The target was COT27_02950, a small UPF0235 family protein from the Patescibacteria group. Its binding site spanned several strands, some helical surface and two short loop segments, and the binder was a helical miniprotein of 89 residues. Every structure and every change in binding described here came from prediction, not measurement.

Target sequence: MTINVKVKTKARENKIKKISANEYSIKTTAVPEKGKANKAIIKILAEELGVAKSRMRIVNGEKSRNKVMEIV

Starting binder sequence: LRRRIRRLRRRMRRNAIRLLRLVKRRLGGSSPEDAMIDRYITALEAGNDKEVEEAIVAGKLLIPDDDEEINRLVEAIKRDRRRINALLA

The predicted pose of the binder on its target:
Amino acid sequence: MTINVKVKTKARENKIKKISANEYSIKTTAVPEKGKANKAIIKILAEELGVAKSRMRIVNGEKSRNKVMEIV
Amino acid sequence: LRRRIRRLRRRMRRNAIRLLRLVKRRLGGSSPEDAMIDRYITALEAGNDKEVEEAIVAGKLLIPDDDEEINRLVEAIKRDRRRINALLA
Repeated sequence: MTINVKVKTKARENKIKKISANEYSIKTTAVPEKGKANKAIIKILAEELGVAKSRMRIVNGEKSRNKVMEIV
Repeated sequence: LRRRIRRLRRRMRRNAIRLLRLVKRRLGGSSPEDAMIDRYITALEAGNDKEVEEAIVAGKLLIPDDDEEINRLVEAIKRDRRRINALLA
């Protein structure tokens, strides 16, 4: 199952919003370097979906604001 | 402590079954996902907790709109899981 995520880093707060069935918008306070934003996004999305973080991975757009995530 | 965890797990499974049945109804009962949903329900009825996460995922991703009843069931399941995790910590 794949999920499209639009990301904003360096935000004032962590926030997630469902845009459609397979699309989310995520704001994170994390900086965009050394995988910090990516770790935060995985944590935020895993909590929203109620799955273990180990089941989440970025399949496309690892360095992009527009990411494709997969639940494995 | 063991009795409380067992009650919470049982409640989680019941709510996951309710959630999966609701997803099936929203999809119209003839979707390609029906067989998968039925497998999850059967596993939950047998006492397998593995399918609780799959129920949540189905409710959040297979139903395109922000469905209030589905969201309520998802949050109830997550709440019970958090309580179990706190008791096991």

The target offered nonpolar side chains at M1, I3, L49, V51 and I71, and charged ones at K18, E48 and R55. The starting binder met them mainly with its third helix, where V57 rested on target M1 and I71, and L61 on target M1 and I3. Binder E53 and E54 formed salt bridges with target R55, and binder K60 formed one with target E48. From the binder's fourth helix, K78 and R81 hydrogen-bonded to the target's backbone. This design was the first baseline, the best so far against which a trial was judged.

The first trial, E53Q/K60H/L61N/K78I, was worth a look because it impaired predicted binding. In the baseline, these binder positions had supplied salt bridges to target R55 and E48, nonpolar contact with M1 and I3, and several hydrogen bonds. The variant could not be placed reliably on the target. Removing three charges and making a leucine polar plausibly cost too much, though no single swap could be blamed.

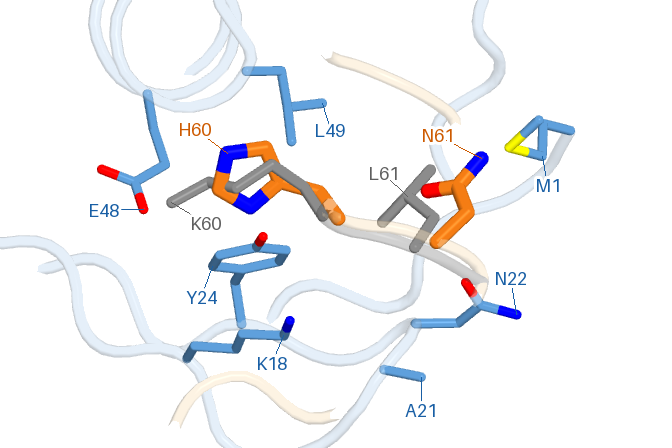
K60H and L61N, overlaid on the baseline pose near target M1, K18, E48 and L49, with old side chains gray, new ones orange and target residues blue. In every panel, a dashed line is a polar contact in that particular model; the description keeps to bonds found in a majority of the models.

The predicted affinity of the E54D/L61V variant, set against the baseline, came out behind. Both swaps in the third helix kept their chemistry but lost a carbon, shortening the acid that had paired with target R55 and the nonpolar group that had met target M1 and I3. No dependable bound structure emerged to show what became of those contacts.

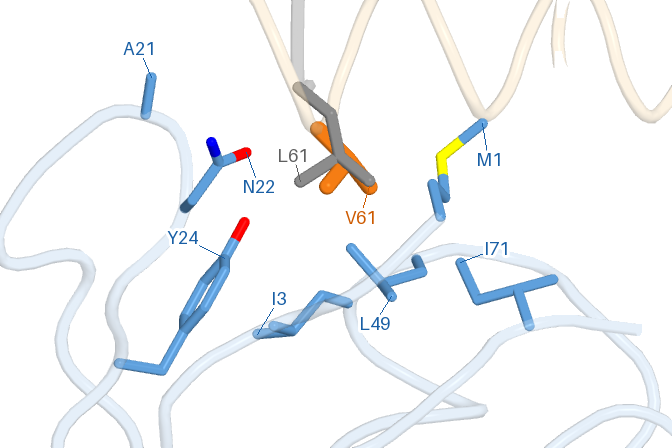
L61V among target M1, I3, N22 and L49.

With E54A, the modelled association of binder and target seemed to deteriorate. Alanine could not form the salt bridge that glutamate had made with target R55, and the binder's position became uncertain. Because this swap came alone, it suggested that the acid at binder position 54 helped hold the complex together.

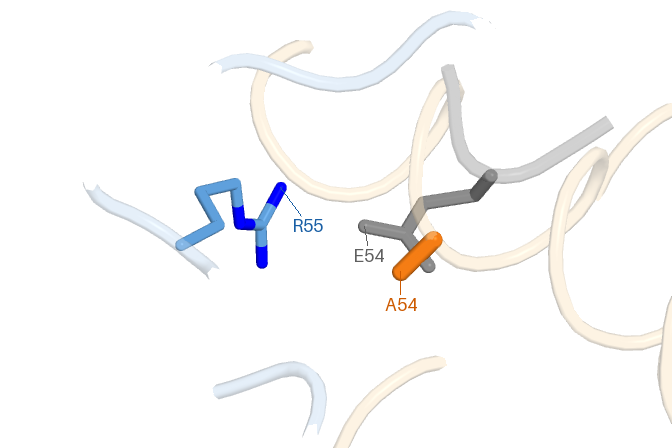
E54A beside target R55.

The computed outcome of E54Q/L61P was a less stable complex. Glutamine removed the charge facing target R55, while proline replaced the leucine lying against target M1 and I3. Proline lacks the backbone NH that a helix uses for hydrogen bonding, so it may also have distorted the third helix, but there was no trustworthy pose to check.

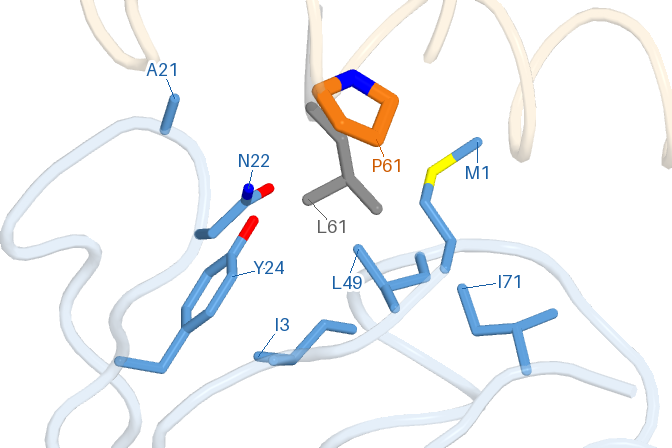
L61P, superimposed on the baseline pose, with target M1, I3, L49 and I71.

Adding I56Y/V57K/L61A/P64T to the binder was expected to make binding weaker. Binder I56 and the loop residue P64 had only grazed the target, whereas V57 and L61 had covered target M1, I3 and I71. The variant found no convincing placement, perhaps because a charged lysine and a small alanine made a poor cover for that nonpolar patch.

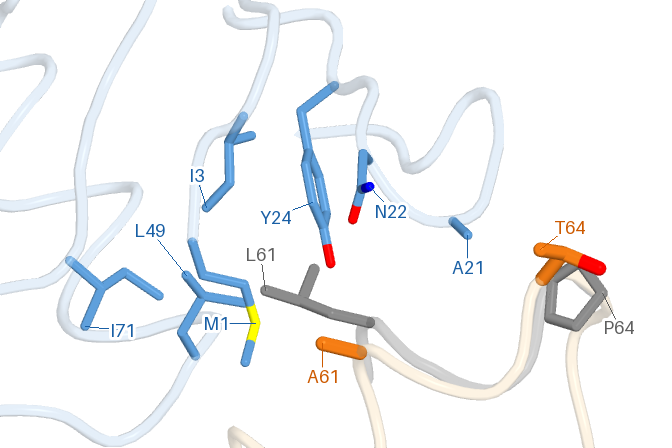
L61A and P64T, laid onto the baseline pose near target M1, I3, A21 and N22.

There was reason to expect that E53D/L61E/P64N/R82P made binding weaker. The bound arrangement was unresolved, but glutamate at binder position 61 would have brought a charge to nonpolar target M1 and I3, where shedding its water would be costly. Binder R82 had made no lasting target contact, yet a proline there could have disturbed the fourth helix. Neither effect could be separated from the other swaps.

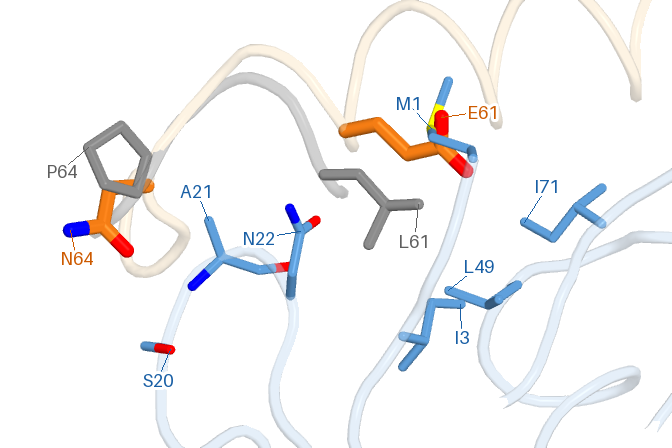
L61E and P64N, overlaid on the baseline pose beside target M1, I3, S20 and A21.

E54D/I56R/L61V/I63T deserved a look because it greatly improved predicted binding. Binder D54 kept the salt bridge to target R55. Where binder I56 had only brushed target L49 and G50, R56 hydrogen-bonded to their backbone, a job suited to arginine's long reach and many donor groups. Binder V61 nestled against target M1, I3, N22 and L49 and formed a backbone-to-backbone hydrogen bond with N22. In the following loop, the backbone of binder T63 bonded to target K18.

Elsewhere, binder M36 and L62 settled onto target M1 and binder D65 paired with target K18, while binder V57 left target I71 and binder K78 lost its hydrogen bonds. E54D/L61V had fared worse on its own, so I56R, I63T or both made the difference. A swap that loses in one setting can evidently belong to a winner in another. All four entered the new baseline.

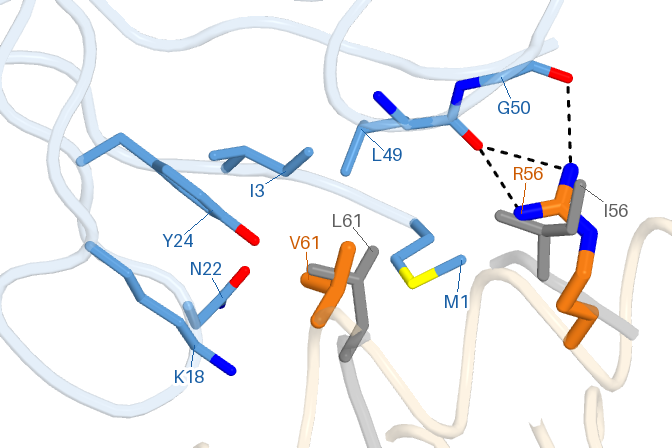
L61V and I56R with target M1, I3, N22, L49 and G50.

Set against that baseline, the computed affinity of the T63Q variant came out ahead. The binder's loop kept its backbone hydrogen bond to target K18, and the longer glutamine also lay against that lysine, which probably helped. Binder D66 reached K18 too, though it came near the like charge of target E48. Binder V57 shifted from target M1 to V51, and binder E53 lost its hold on target V51 and R55. Q63 was carried forward.

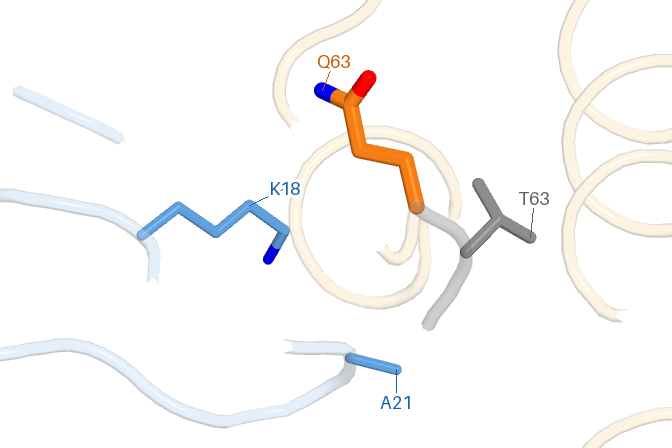
T63Q next to target K18 and A21.

With D54K/L62T, the predicted association seemed to deteriorate sharply. Lysine at binder position 54 replaced the salt bridge to target R55 with a like charge that scarcely met it. Threonine at binder position 62 only skimmed target M1, where leucine had been in close contact. Either loss from the third helix could have explained the fall, and new contact between binder K60 and target L49 did not make up for it.

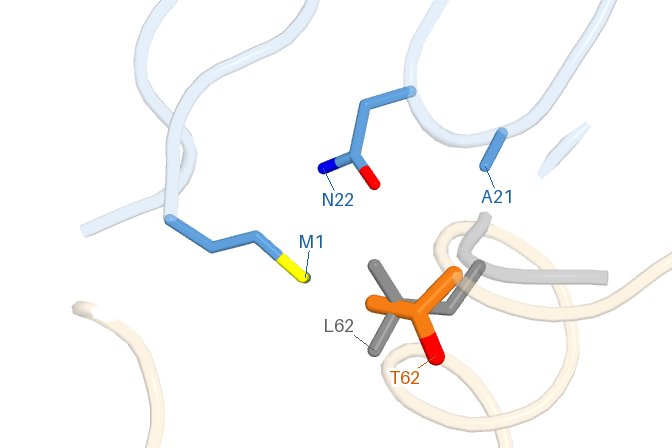
L62T near target M1, A21 and N22.

The modelled outcome of E33D was a complex of about the same stability. This residue in the binder's second helix made only glancing contact with target N22 as either acid, so there was probably little to gain or lose. The baseline kept E33.

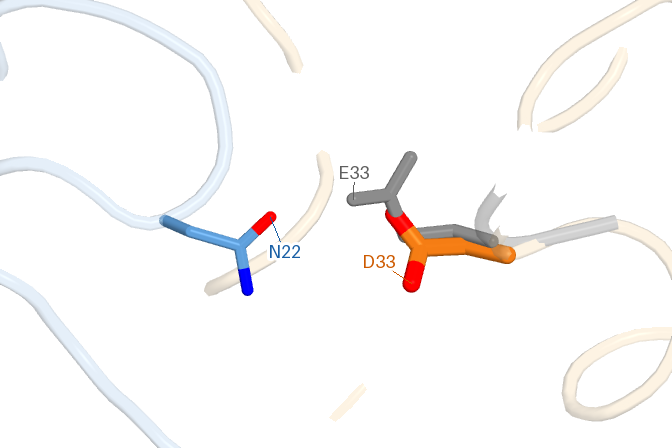
E33D beside target N22.

Adding A58Y was predicted to make binding much weaker. Alanine in the binder's third helix had rested on target M1, while tyrosine reached both M1 and I71, and binder K60 gained contacts as well. The contacts therefore did not explain the result. One possibility was that the large ring strained a close fit that suited a methyl group.

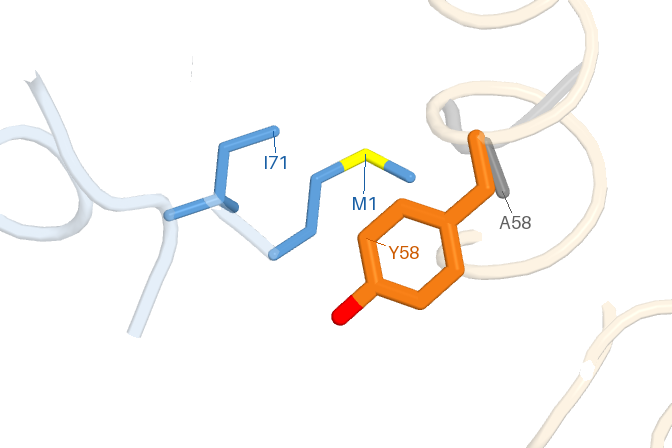
A58Y with target M1 and I71.

There was reason to expect much weaker binding from M36K/D54M/V61L/Q63T. These swaps put a charge where binder M36 had met target M1, removed the acid paired with target R55, enlarged the closely fitted valine and undid the favorable swap beside target K18. The variant had no reliable bound structure, so the loss could not be divided among them.

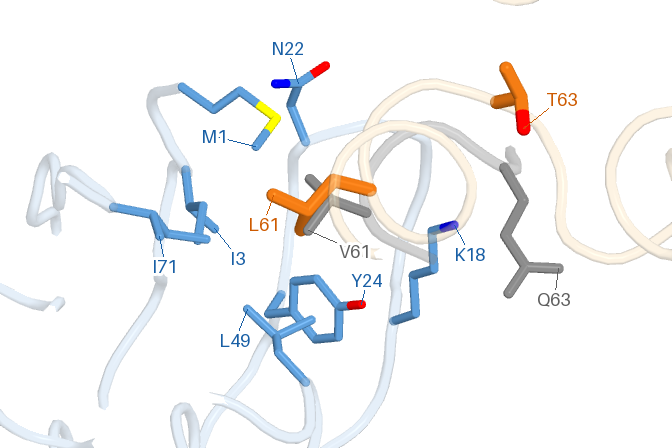
V61L and Q63T among target M1, I3, K18, N22 and L49.

L62G merited a look because it severely impaired computed binding. Leucine at the end of the binder's third helix had leaned on target M1, and with glycine there the binder could not be positioned with any certainty. Glycine offers no side chain and makes a helix more flexible, so both lost contact and looser local structure may have contributed.

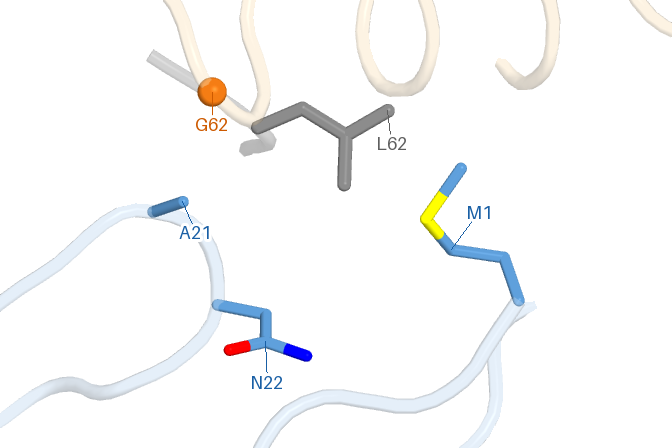
L62G close to target M1, A21 and N22.

The predicted affinity of the E53K/V61A variant came out far behind the baseline. Binder V61 had touched target M1, I3, N22 and L49, a space that alanine probably could not fill. Binder E53 was by then marginal to the interface, although a lysine there might have been repelled by target R55. No credible pose was available to support either explanation.

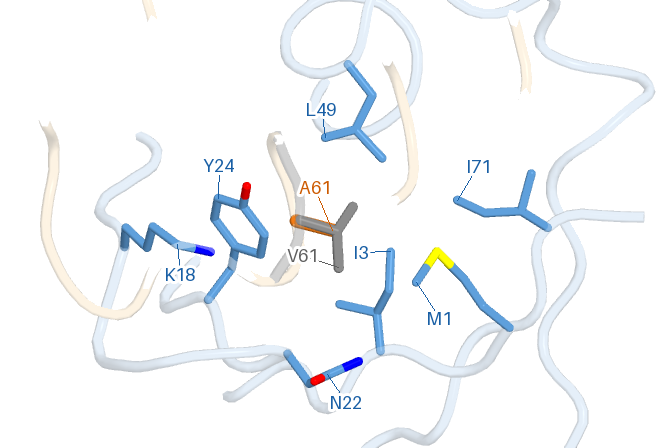
V61A, superimposed on the baseline pose, amid target M1, I3, N22 and L49.

With R56T/V57M/V61A/L62M, the modelled association seemed to deteriorate greatly. All four positions in the third helix had been engaged, R56 with the backbone of target L49 and G50 and the others with nonpolar surface that included target V51 and M1. The new placement was unclear. Threonine probably lacked arginine's reach, and alanine and two flexible methionines may not have reproduced the fit of the branched side chains.

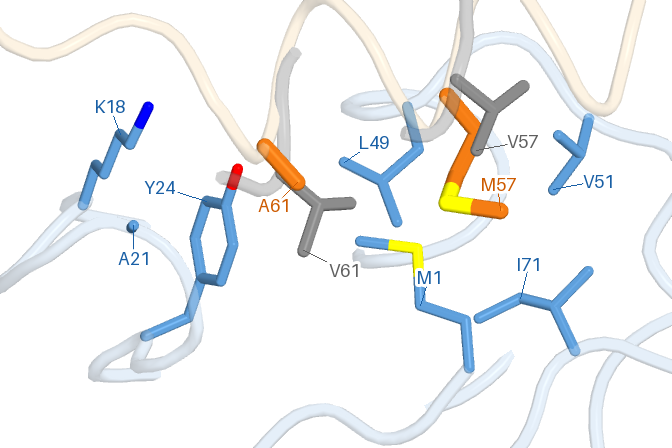
V61A and V57M near target M1, L49, V51 and I71.

The predicted outcome of L27R/E53D was a more stable complex. Position 27 in the binder's first helix only brushed target A21 before and after, and binder D53 gave up the faint contacts that glutamate had kept, so direct contacts did not explain the gain. Elsewhere, binder P64 formed a backbone-to-backbone hydrogen bond with target A21 and binder M36 left target M1, suggesting a small change in how the binder sat. Both swaps joined the baseline.

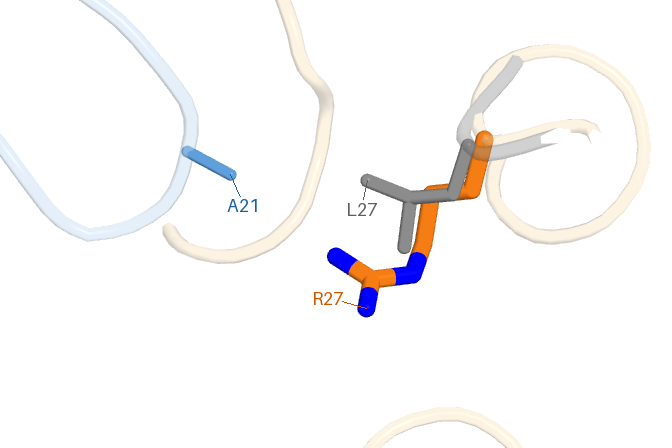
L27R beside target A21.

Adding D54S/L62F/D66G/K78R was expected to make binding far weaker. Binder S54 made a hydrogen bond to target R55 in place of the salt bridge. In the binder's loop, positions 63 and 66 no longer pressed against target K18, and P64 lost its bond to target A21. There were gains, including binder F62 against target M1 and N22 and hydrogen bonds from binder R78 to the backbone of target E47 and E48. The salt bridge and loop contacts may simply have been worth more.

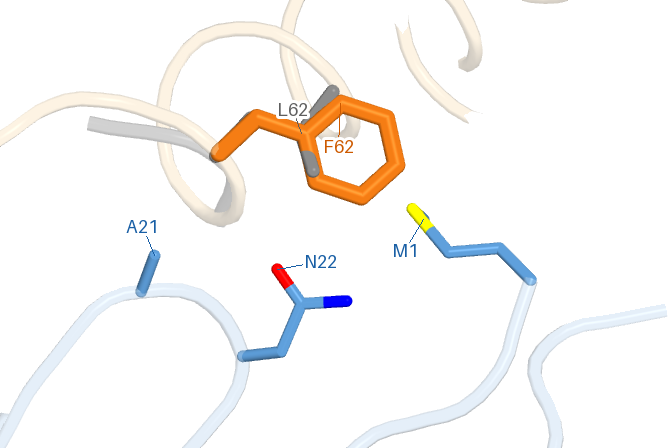
L62F with target M1, A21 and N22.

There were grounds to expect that R56I/P64K made binding much weaker. Isoleucine at binder position 56 could not donate arginine's hydrogen bonds to target L49 and G50, and binder K64 lost the backbone bond to target A21, perhaps because proline had held the loop in shape. Binder K60 also lost its salt bridge to target E48, while gaining a hydrogen bond to target Y24. Either swap could have driven the decline.

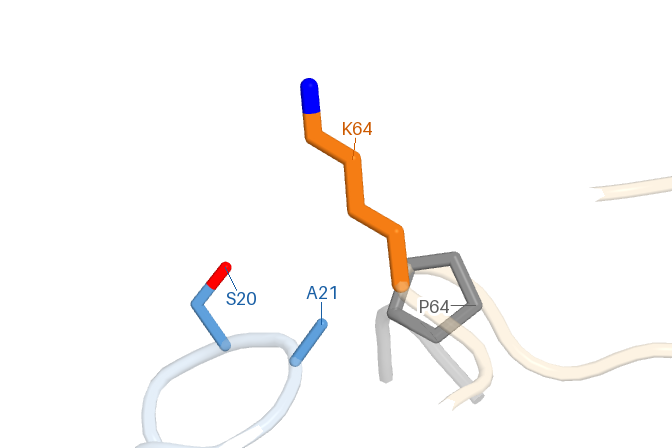
P64K next to target S20 and A21.

R56I/V61A was worth examining because it greatly impaired predicted binding. It removed the arginine that had bonded to the backbone of target L49 and G50 and trimmed the valine seated against target M1 and I3, leaving no well-defined complex. Every trial containing either swap had fared worse, although neither was tried alone.

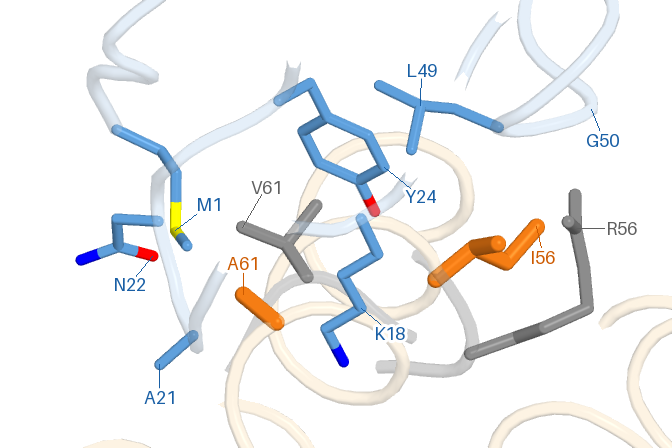
V61A and R56I among target M1, N22, L49 and G50.

The best design overall was the baseline established by L27R/E53D. It differed from the start by L27R/E53D/E54D/I56R/L61V/I63Q, was predicted to bind far better, and had a confidently modelled interface.

Final binder sequence: LRRRIRRLRRRMRRNAIRLLRLVKRRRGGSSPEDAMIDRYITALEAGNDKEVDDARVAGKVLQPDDDEEINRLVEAIKRDRRRINALLA

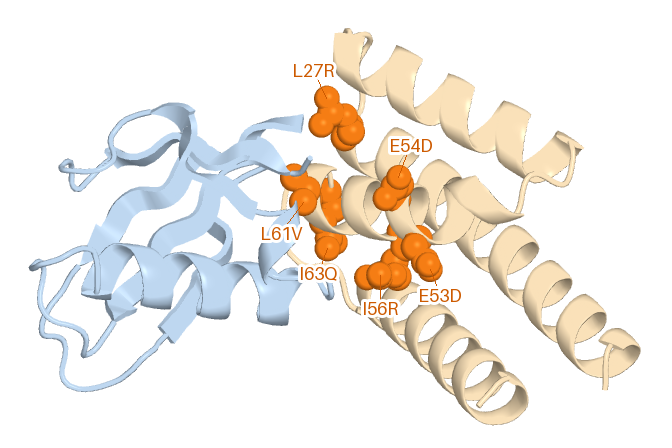
The whole final complex, with the target pale blue, the binder pale orange and the side chains that differ from the start as orange spheres.

For this target, the predictions favored an interface carried by the binder's third helix and the loop after it. At its center were compact nonpolar side chains: binder V57 on target V51, A58 on target M1, and V61 against target M1, I3, N22 and L49. Around them, the favored arrangement had an acid at binder position 54 for target R55, an arginine at 56 for the backbone of target L49 and G50, and a lysine at 60 for target E48. In the loop, binder Q63 and D66 lay against target K18, and the backbone of P64 bonded to target A21. Single swaps supported the acid at 54, alanine at 58, leucine at 62 and glutamine at 63, while the other preferences rested on combined swaps or modelled contacts.

The predictions disfavored designs that removed the acid at binder position 54, put a bulky ring at 58 or glycine at 62, or placed alanine, proline or a polar residue at 61. Extra nonpolar contact did not reliably help, and the better designs paired a compact nonpolar center with salt bridges and backbone hydrogen bonds around its edge.